# Substitutions in a minibinder against a Synergistales aspartate kinase

Target, the kinase or possibly one domain of it: MSMMRIVWDGEVAKVAVLGVPDTPGIAAALFSALAGRGVAAEMIVQSVMRGQVNDIAFLVRKEYLGEAIEVCRRSVREMGAQGVAFDSEIGKITLEGAPVAEDPAIPARMFSVLAEGSVNIDMISSTDRNITCVVSSADSERAVRALEKAFG

Starting minibinder, 86 residues: MVARALDLLRRLEAADDAGDRAAVDRLLDQMGAVRRQMTRAEKVEFFRQLREGDANAAEYLGPDTSLDALYPAFSESSFILFPPPN

A model of the two together, with the target as the first chain:
């Protein structure tokens, strides 16, 4: 009996604060503001753009997207960032129970299956027990079926 | 679909500025539905028109930058809210 399973979560949205100045304390200020409004953020990623600005991207529960946008737009004005991007047409696919430390080929196999199905991966997170990929909700059924066939 | 997406985006910005959370949440649902129905060509045209209609968008997206160069920095399903000019 396989201990791995595929879980889909379509109740997330992506938010990004664009062009954040590269100064200490920016992330702390942003996520303190989100926490102060009760907005949980997950899969937080900061990417360095050319120049001296960064984008900070994360997921929120879809029901909190409006609150997240409000907080982020206020933060943009306060910190001098360039804008707020969001995408509600995504979801998370998690391969649960993946013993990555014992079998390091598992992430490569998961990503290969998604690529073979022509599913683009927006964000990736991995723990010692789970691998999560953010994909378009339009690809969800195809992605879930392919992964279940490969790992189920 | 492009004109509707741009209209919804402007309404979202106004509703958020006004603190009208019920309107924001309703607009977000409508925007999701529109985005699901847009073709790739319509999504590219959406960003082209956004650039032309907003000085901050023009600055961020660049005057001649291919929108393909922004992929994968954004999903082509993303909406972007720019602050007003100072």
């Amino acid at each position: 009996m396989s201990m791995m399973r595929i879980v889909w979560d379509g109740e997330v949205a992506k938010v990004a604060v664009l062009g954040v100045p590269d100064t200490p304390g920016i992330a702390a200020a942003l996520f303190s503001a989100l926490a102060g409004r009760g907005v949980a953020a997950e899969m937080i990623v900061q990417s360095v753009m050319r120049g001296q600005v960064n984008d900070i991207a994360f997921l929120v529960r879809k029901e909190y997207l409006g609150e997240a946008i409000e907080v982020c737009r206020r933060s943009v004005r306060e910190m001098g960032a360039q804008g707020v991007a969001f995408d509600s047409e995504i979801g998370k696919i998690t391969l649960e129970g993946a013993p990555v430390a014992e079998d390091p080929a598992i992430p490569a196999r998961m990503f290969s299956v998604l690529a073979e199905g022509s599913v683009n991966i927006d964000m990736i997170s991995s723990t010692d027990r789970n691998i999560t990929c953010v994909v378009s909700s339009a690809d969800s059924e195809r992605a879930v079926r392919a992964l279940e066939k490969a790992f189920g | 679909m492009v004109a509707r997406a741009l209209d919804l985006l402007r309404r979202l910005e106004a509703a958020d500025d006004a603190g009208d959370r019920a309107a924001v949440d309703r607009l977000l649902d409508q925007m999701g539905a529109v985005r699901r129905q847009m073709t790739r060509a319509e999504k590219v045209e959406f960003f082209r028109q956004l650039r032309e209609g907003d000085a901050n968008a023009a600055e961020y997206l660049g005057p001649d930058t291919s929108l393909d160069a922004l992929y994968p920095a954004f999903s082509e399903s993303s909406f972007i809210l720019f602050p007003p000019p100072n």

The site spans a helix and the neighbouring strands of the target. It offers hydrophobic side chains, including L18, L65, I69 and F86, and charged ones, including E67, E70, R73 and E89. The binder sets its first two helices against this surface, and a loop near its C-terminus leads into a short strand that pairs with the backbone of target V84 and F86.

All structures and outcomes here are computed, with nothing measured in an assay. Each trial alters the running best, initially the starting design, and is compared with it.

## Trial 1: G32L

Binder G32, in helix 2, only brushes target S88 and E89. Leucine here gives a predicted loss. It does pack against target E89, but setting a hydrophobic group beside a carboxylate may cost more in lost hydration than the contact returns.

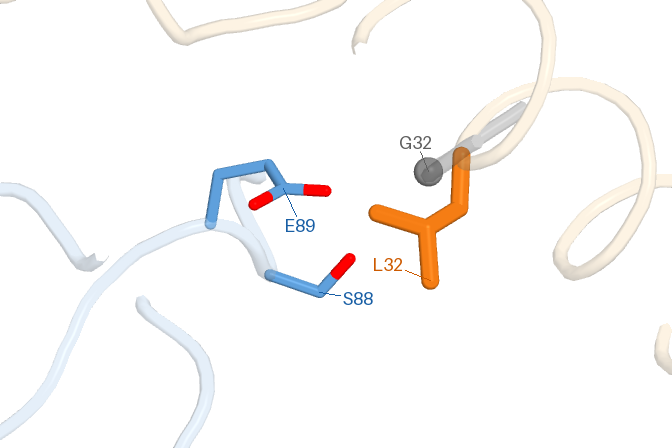
G32L beside target S88 and E89, with the old side chain in gray, the new one in orange and target residues in blue. These views use one predicted model apiece and draw its polar contacts as dashes; the text goes by what most predictions agree on, which may be fewer bonds.

## Trial 2: S77N

In the binder's loop, S77 makes glancing contact with target F86 and D87. Asparagine brings a predicted gain, and S77N is carried forward.

N77 keeps those light contacts and just reaches target S136. Elsewhere, binder P72 settles against target S47, and binder I80 against target A85. Since asparagine itself touches so little, it may act by favouring a loop shape that seats its neighbours better.

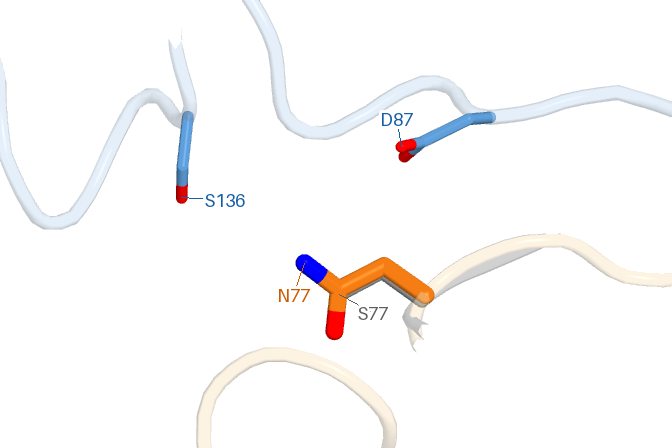
S77N with target D87 and S136.

## Trial 3: F79I

F79, in the binder's strand, both packs against target F86 and shares a backbone hydrogen bond with it. The predicted loss with isoleucine is large.

I79 retains both interactions, but the binder's helices give up contacts: E13 with target R73, D16 with target E70, and M31 with target F86. The aromatic ring probably helps position those helices in a way that a β-branched side chain cannot.

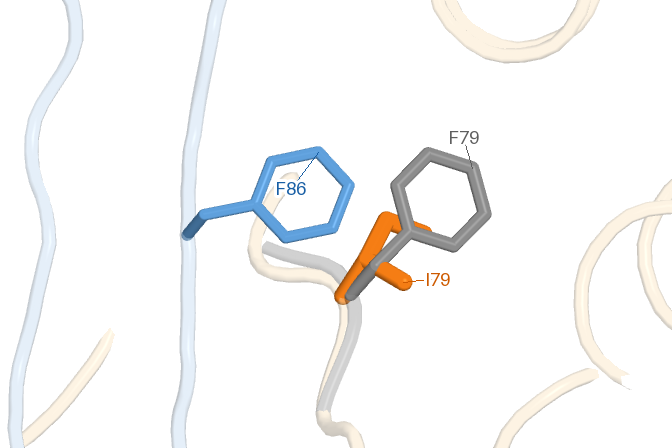
F79I with target F86.

## Trial 4: L28A

From helix 2, binder L28 reaches into the hydrophobic patch of target L65, I69 and F86. Shortening it to alanine produces a predicted loss.

A28 merely grazes target L65 and S88, and binder L12 also parts from target F86. The patch is likely left underfilled, and new contacts from binder R35 to target D87 and E89 do not compensate.

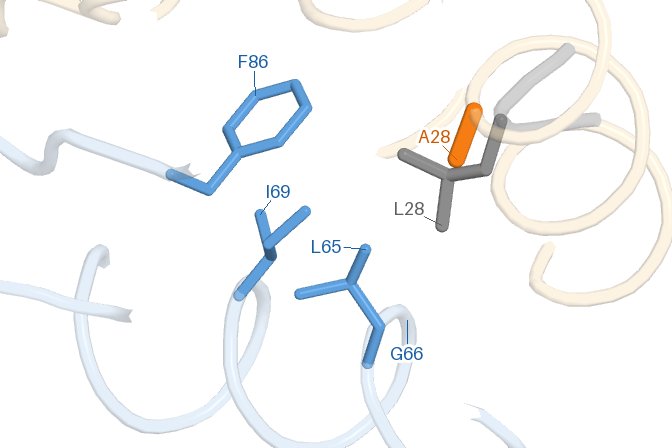
L28A among target L65, G66, I69 and F86.

## Trial 5: R36Q

Binder R36, further along helix 2, lies against target E89 and forms a salt bridge with it. Glutamine leaves the prediction about level, so R36 stays. Q36 still packs against target E89 and hydrogen-bonds to it, suggesting that a neutral donor can stand in for the charge.

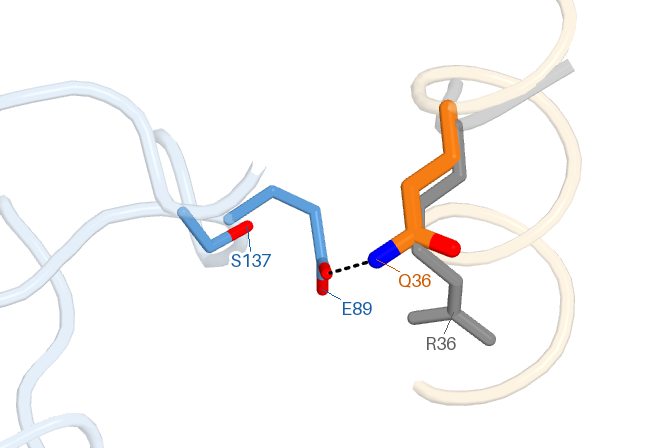
R36Q with target E89 and S137.

## Trial 6: F79V

Valine replaces binder F79, the strand residue that meets target F86 through both backbone and side chain. The result is a predicted loss.

V79 keeps the local interactions, while the same helix contacts disappear as with isoleucine, again pointing to the ring. Valine is smaller than isoleucine yet costs less, perhaps because the binder's loop adds contacts, from F74 to target L18 and A85 and from N77 to target D87.

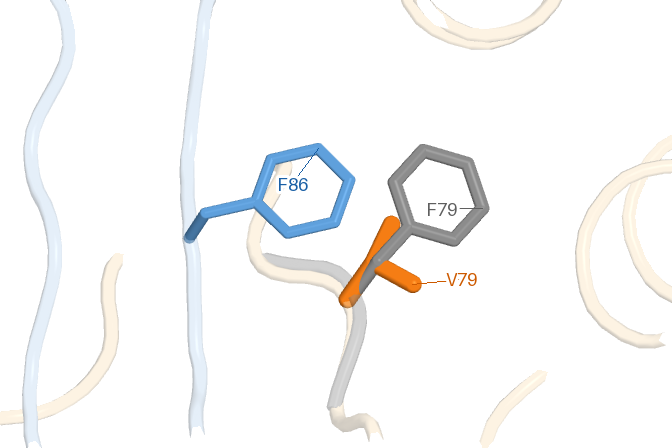
F79V with target F86.

## Trial 7: N77F

Binder N77 lightly touches target F86, D87 and S136 from the loop. A predicted loss follows its substitution with phenylalanine.

The ring finds a different surface, target K14, A16 and A85. Binder P72 leaves target S47, binder Y60 loses its hydrogen bond to target D55, and binder E76 approaches the like-charged target D122. Accommodating the ring appears to rearrange the loop at a net cost.

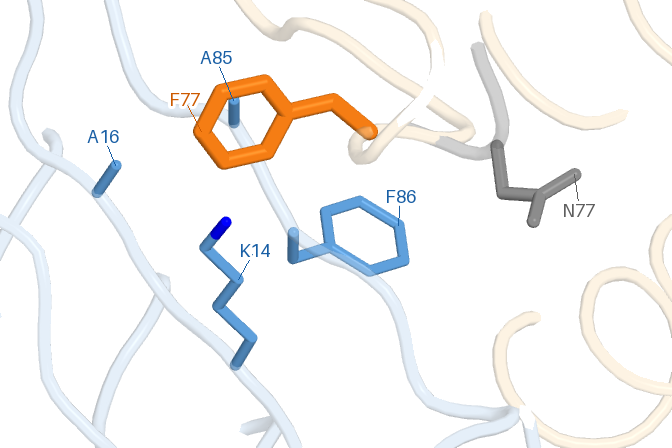
N77F with target K14, A16, A85 and F86, the old binder overlaid on the new pose.

## Trial 8: S75Y

S75, also in the binder's loop, hydrogen-bonds to target D87. Tyrosine makes no clear difference to predicted binding and is not kept.

Y75 covers target A16, L18 and A85 and hydrogen-bonds to target D55. However, binder R21, P72 and A73 lose their packing against target E67, S47 and D55, respectively, so the changes may cancel.

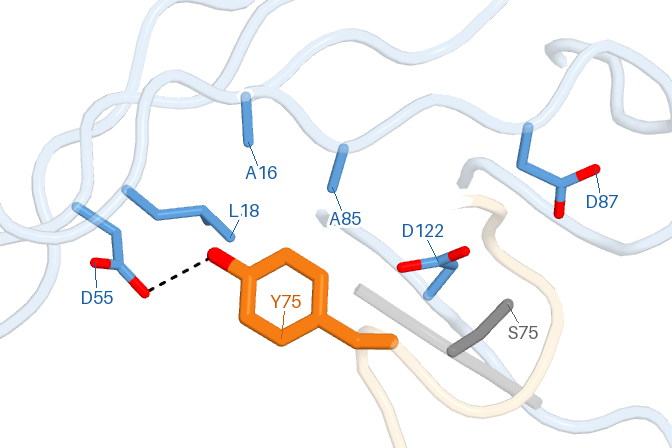
S75Y among target A16, L18, D55, A85, D87 and D122.

## Trial 9: V24A

Binder V24, in helix 2, just reaches target G66. With alanine the prediction is essentially unchanged, and valine remains. A24 has no lasting contact with the target, which suggests that the original one contributes little.

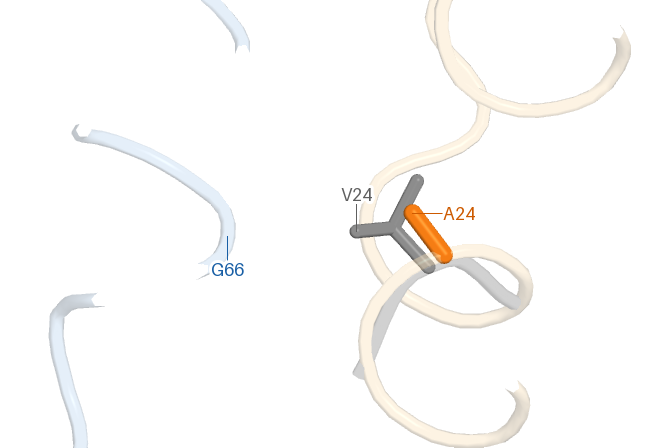
V24A near target G66.

## Trial 10: E13Y

E13, in binder helix 1, forms a salt bridge with target R73. Tyrosine yields neither a predicted gain nor a loss, so E13 stays. Y13 only skims the arginine. The bridge may be dispensable because binder D16 and D17 are also placed to pair with that charge.

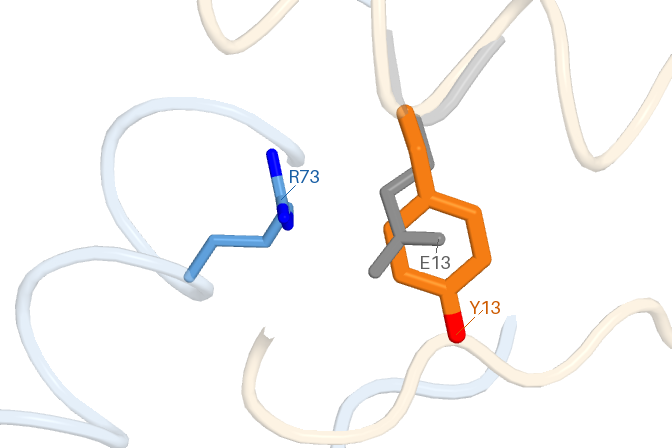
E13Y with target R73.

## Trial 11: M31L

Binder M31 rests against target F86 from helix 2. The prediction holds steady with leucine, and the running best is unchanged. L31 hardly reaches the target's ring, but binder L9 now packs against it, possibly making up the difference.

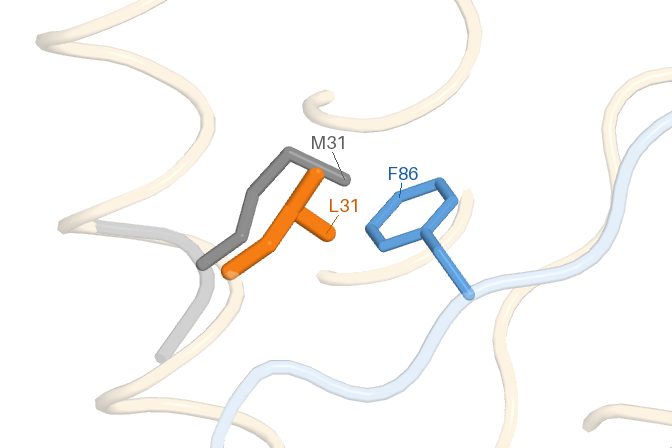
M31L beside target F86.

## Trial 12: D16H

In helix 1, binder D16 forms a salt bridge with target R73 while lying against the like-charged target E70. Histidine leads to a predicted loss.

H16 contacts target I69, E70 and R73 but makes no salt bridge, and binder R21 comes away from target G66. Pairing with the arginine seems to be worth more than relief from the nearby negative charge.

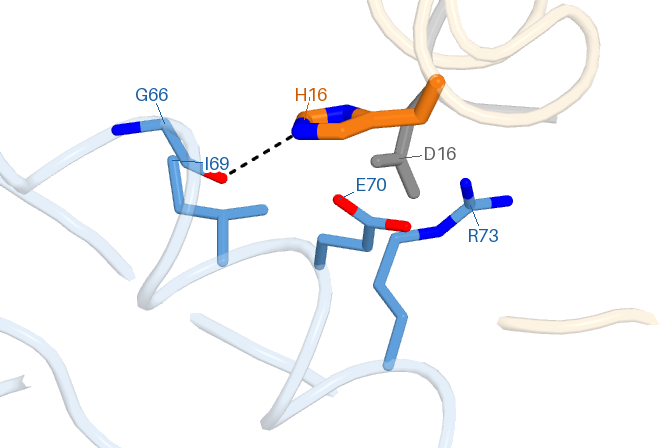
D16H with target G66, I69, E70 and R73.

## Trial 13: A73V

The binder's loop places A73 against target D55. Valine is predicted to bind about as well and is not adopted. V73 makes a backbone hydrogen bond with target K14 in place of that packing. Binder F74 gains contact with target L18 and A85 as binder P72 leaves target S47, apparently an even exchange.

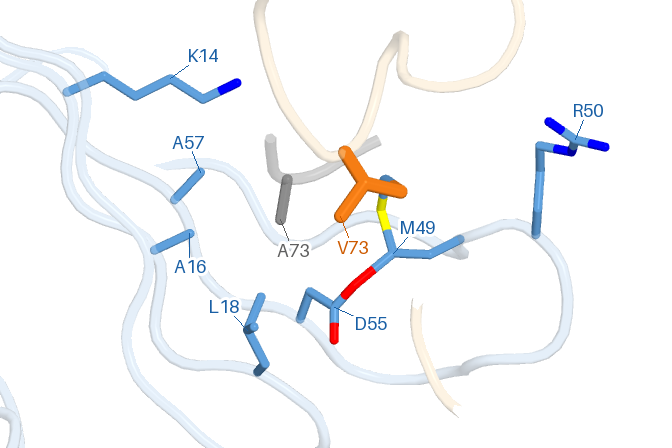
A73V among target K14, A16, L18, M49, R50, D55 and A57.

## Trial 14: N77K

Lysine takes the place of binder N77, the loop residue at the fringe of target F86, D87 and S136. It causes a large predicted loss.

K77 finds no stable partner on the target, and binder A73, S75 and I80 lose their respective contacts with target D55, D87 and A85. Nearby acidic residues do not guarantee a salt bridge. Taken with serine and phenylalanine, this suggests that asparagine's compact amide particularly suits the loop's shape.

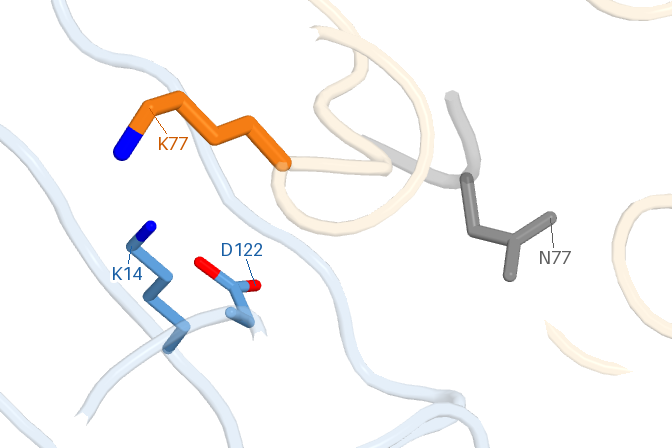
N77K with target K14 and D122, the old binder overlaid on the new pose.

## Trial 15: D7E

Binder D7, in helix 1, has no persistent contact with the target. Glutamate is neutral in the prediction, and D7 is retained. E7 also stays clear of the target and carries the same charge, which probably explains the lack of effect.

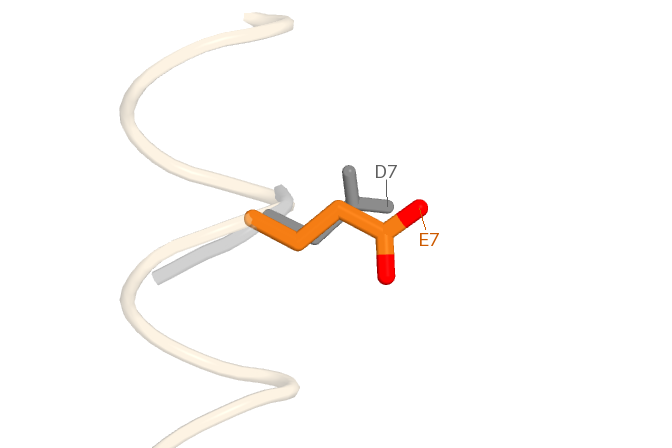
D7E, with no target residue near enough to draw.

## Trial 16: D16W

Tryptophan replaces binder D16, which sits against target E70 and pairs with target R73 from helix 1. This gives a predicted loss.

W16 spreads over target I69, E70 and R73 and hydrogen-bonds to the backbone of target G66. As with histidine, the missing salt bridge is a likely cause. Bulk may also crowd the neighbours, since binder L12 leaves target F86 and binder L28 leaves target I69.

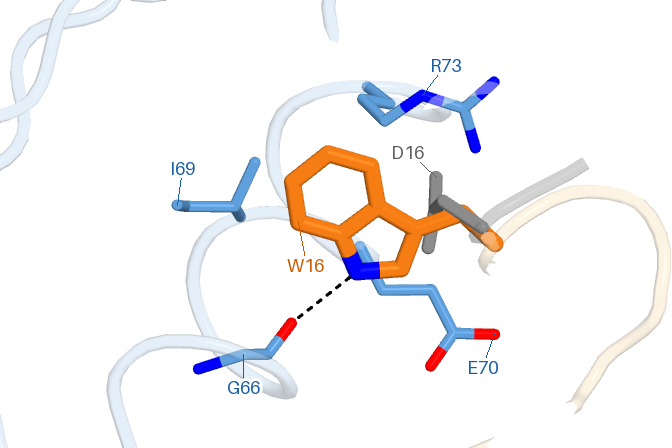
D16W with target G66, I69, E70 and R73.

## Trial 17: F74V

In the running best, binder loop residue F74 only grazes target K14 and A85. Valine produces a predicted gain, and F74V joins S77N in the running best.

V74 packs against target L18, binder Y71 against target D122, and binder N77 against target E89. Binder Y60 and P72 give up target Q82 and S47, respectively. The smaller hydrophobic side chain plausibly lets the loop fit the target's strands more closely.

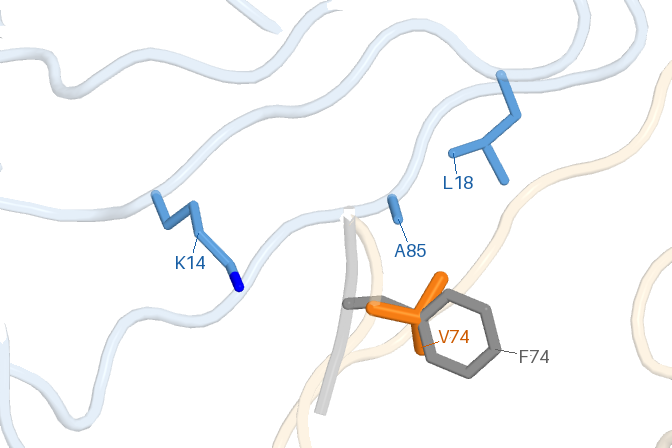
F74V with target K14, L18 and A85.

## Trial 18: S78R

Binder S78, just before the strand, makes slight contact with target F86 and D87. With arginine comes a large predicted loss.

R78 lies along target A85 and D87 but brings its positive charge near target K14. Binder P72 loses its backbone hydrogen bond with that lysine, and binder Y60 and Y71 lose packing against target D55 and D122, respectively. Repulsion and bulk may together unseat the loop.

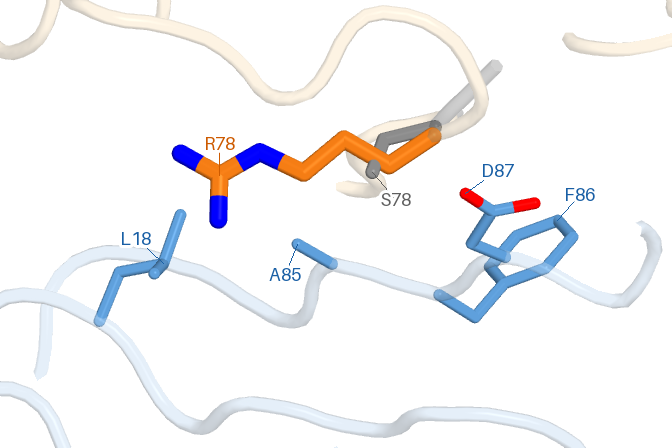
S78R with target L18, A85, F86 and D87.

## The overall best

The best design is F74V+S77N. It shows a large predicted gain over the start, and its interface is modelled with confidence.

Its sequence: MVARALDLLRRLEAADDAGDRAAVDRLLDQMGAVRRQMTRAEKVEFFRQLREGDANAAEYLGPDTSLDALYPAVSENSFILFPPPN

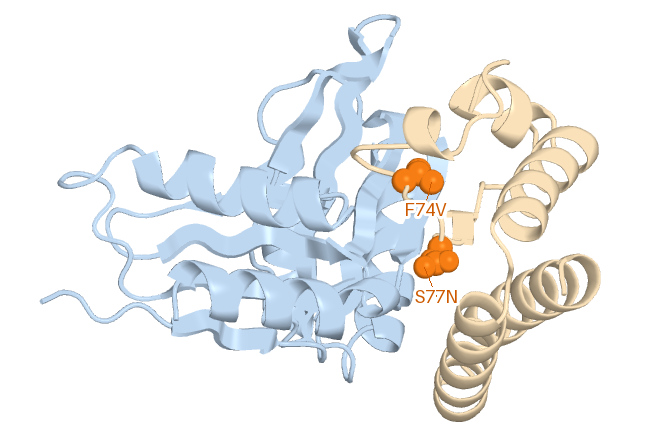
The whole complex, with the target in pale blue, the binder in pale orange and the F74V+S77N side chains as orange spheres.

## What this target wants from a binder

The predictions favour a well-filled hydrophobic centre around target F86, supplied by binder L12, L28, M31 and F79. Position 28 prefers leucine to alanine, and position 79 prefers an aromatic ring to isoleucine or valine. Alongside, binder F79 and L81 pair with the target's backbone at F86 and V84.

Facing target R73, the predictions favour aspartate at binder position 16 over either ring tried there. The salt bridges of binder E13 and R36 appear individually replaceable.

In the binder's loop, they favour compact side chains: a small hydrophobic valine at 74 against target L18, a neutral polar asparagine at 77, and serine at 78. They argue against long positive side chains at 77 and 78, phenylalanine at 77, and leucine at 32 in helix 2. On this surface, a bulkier residue often gains contacts of its own while its neighbours lose theirs, with no benefit to predicted binding.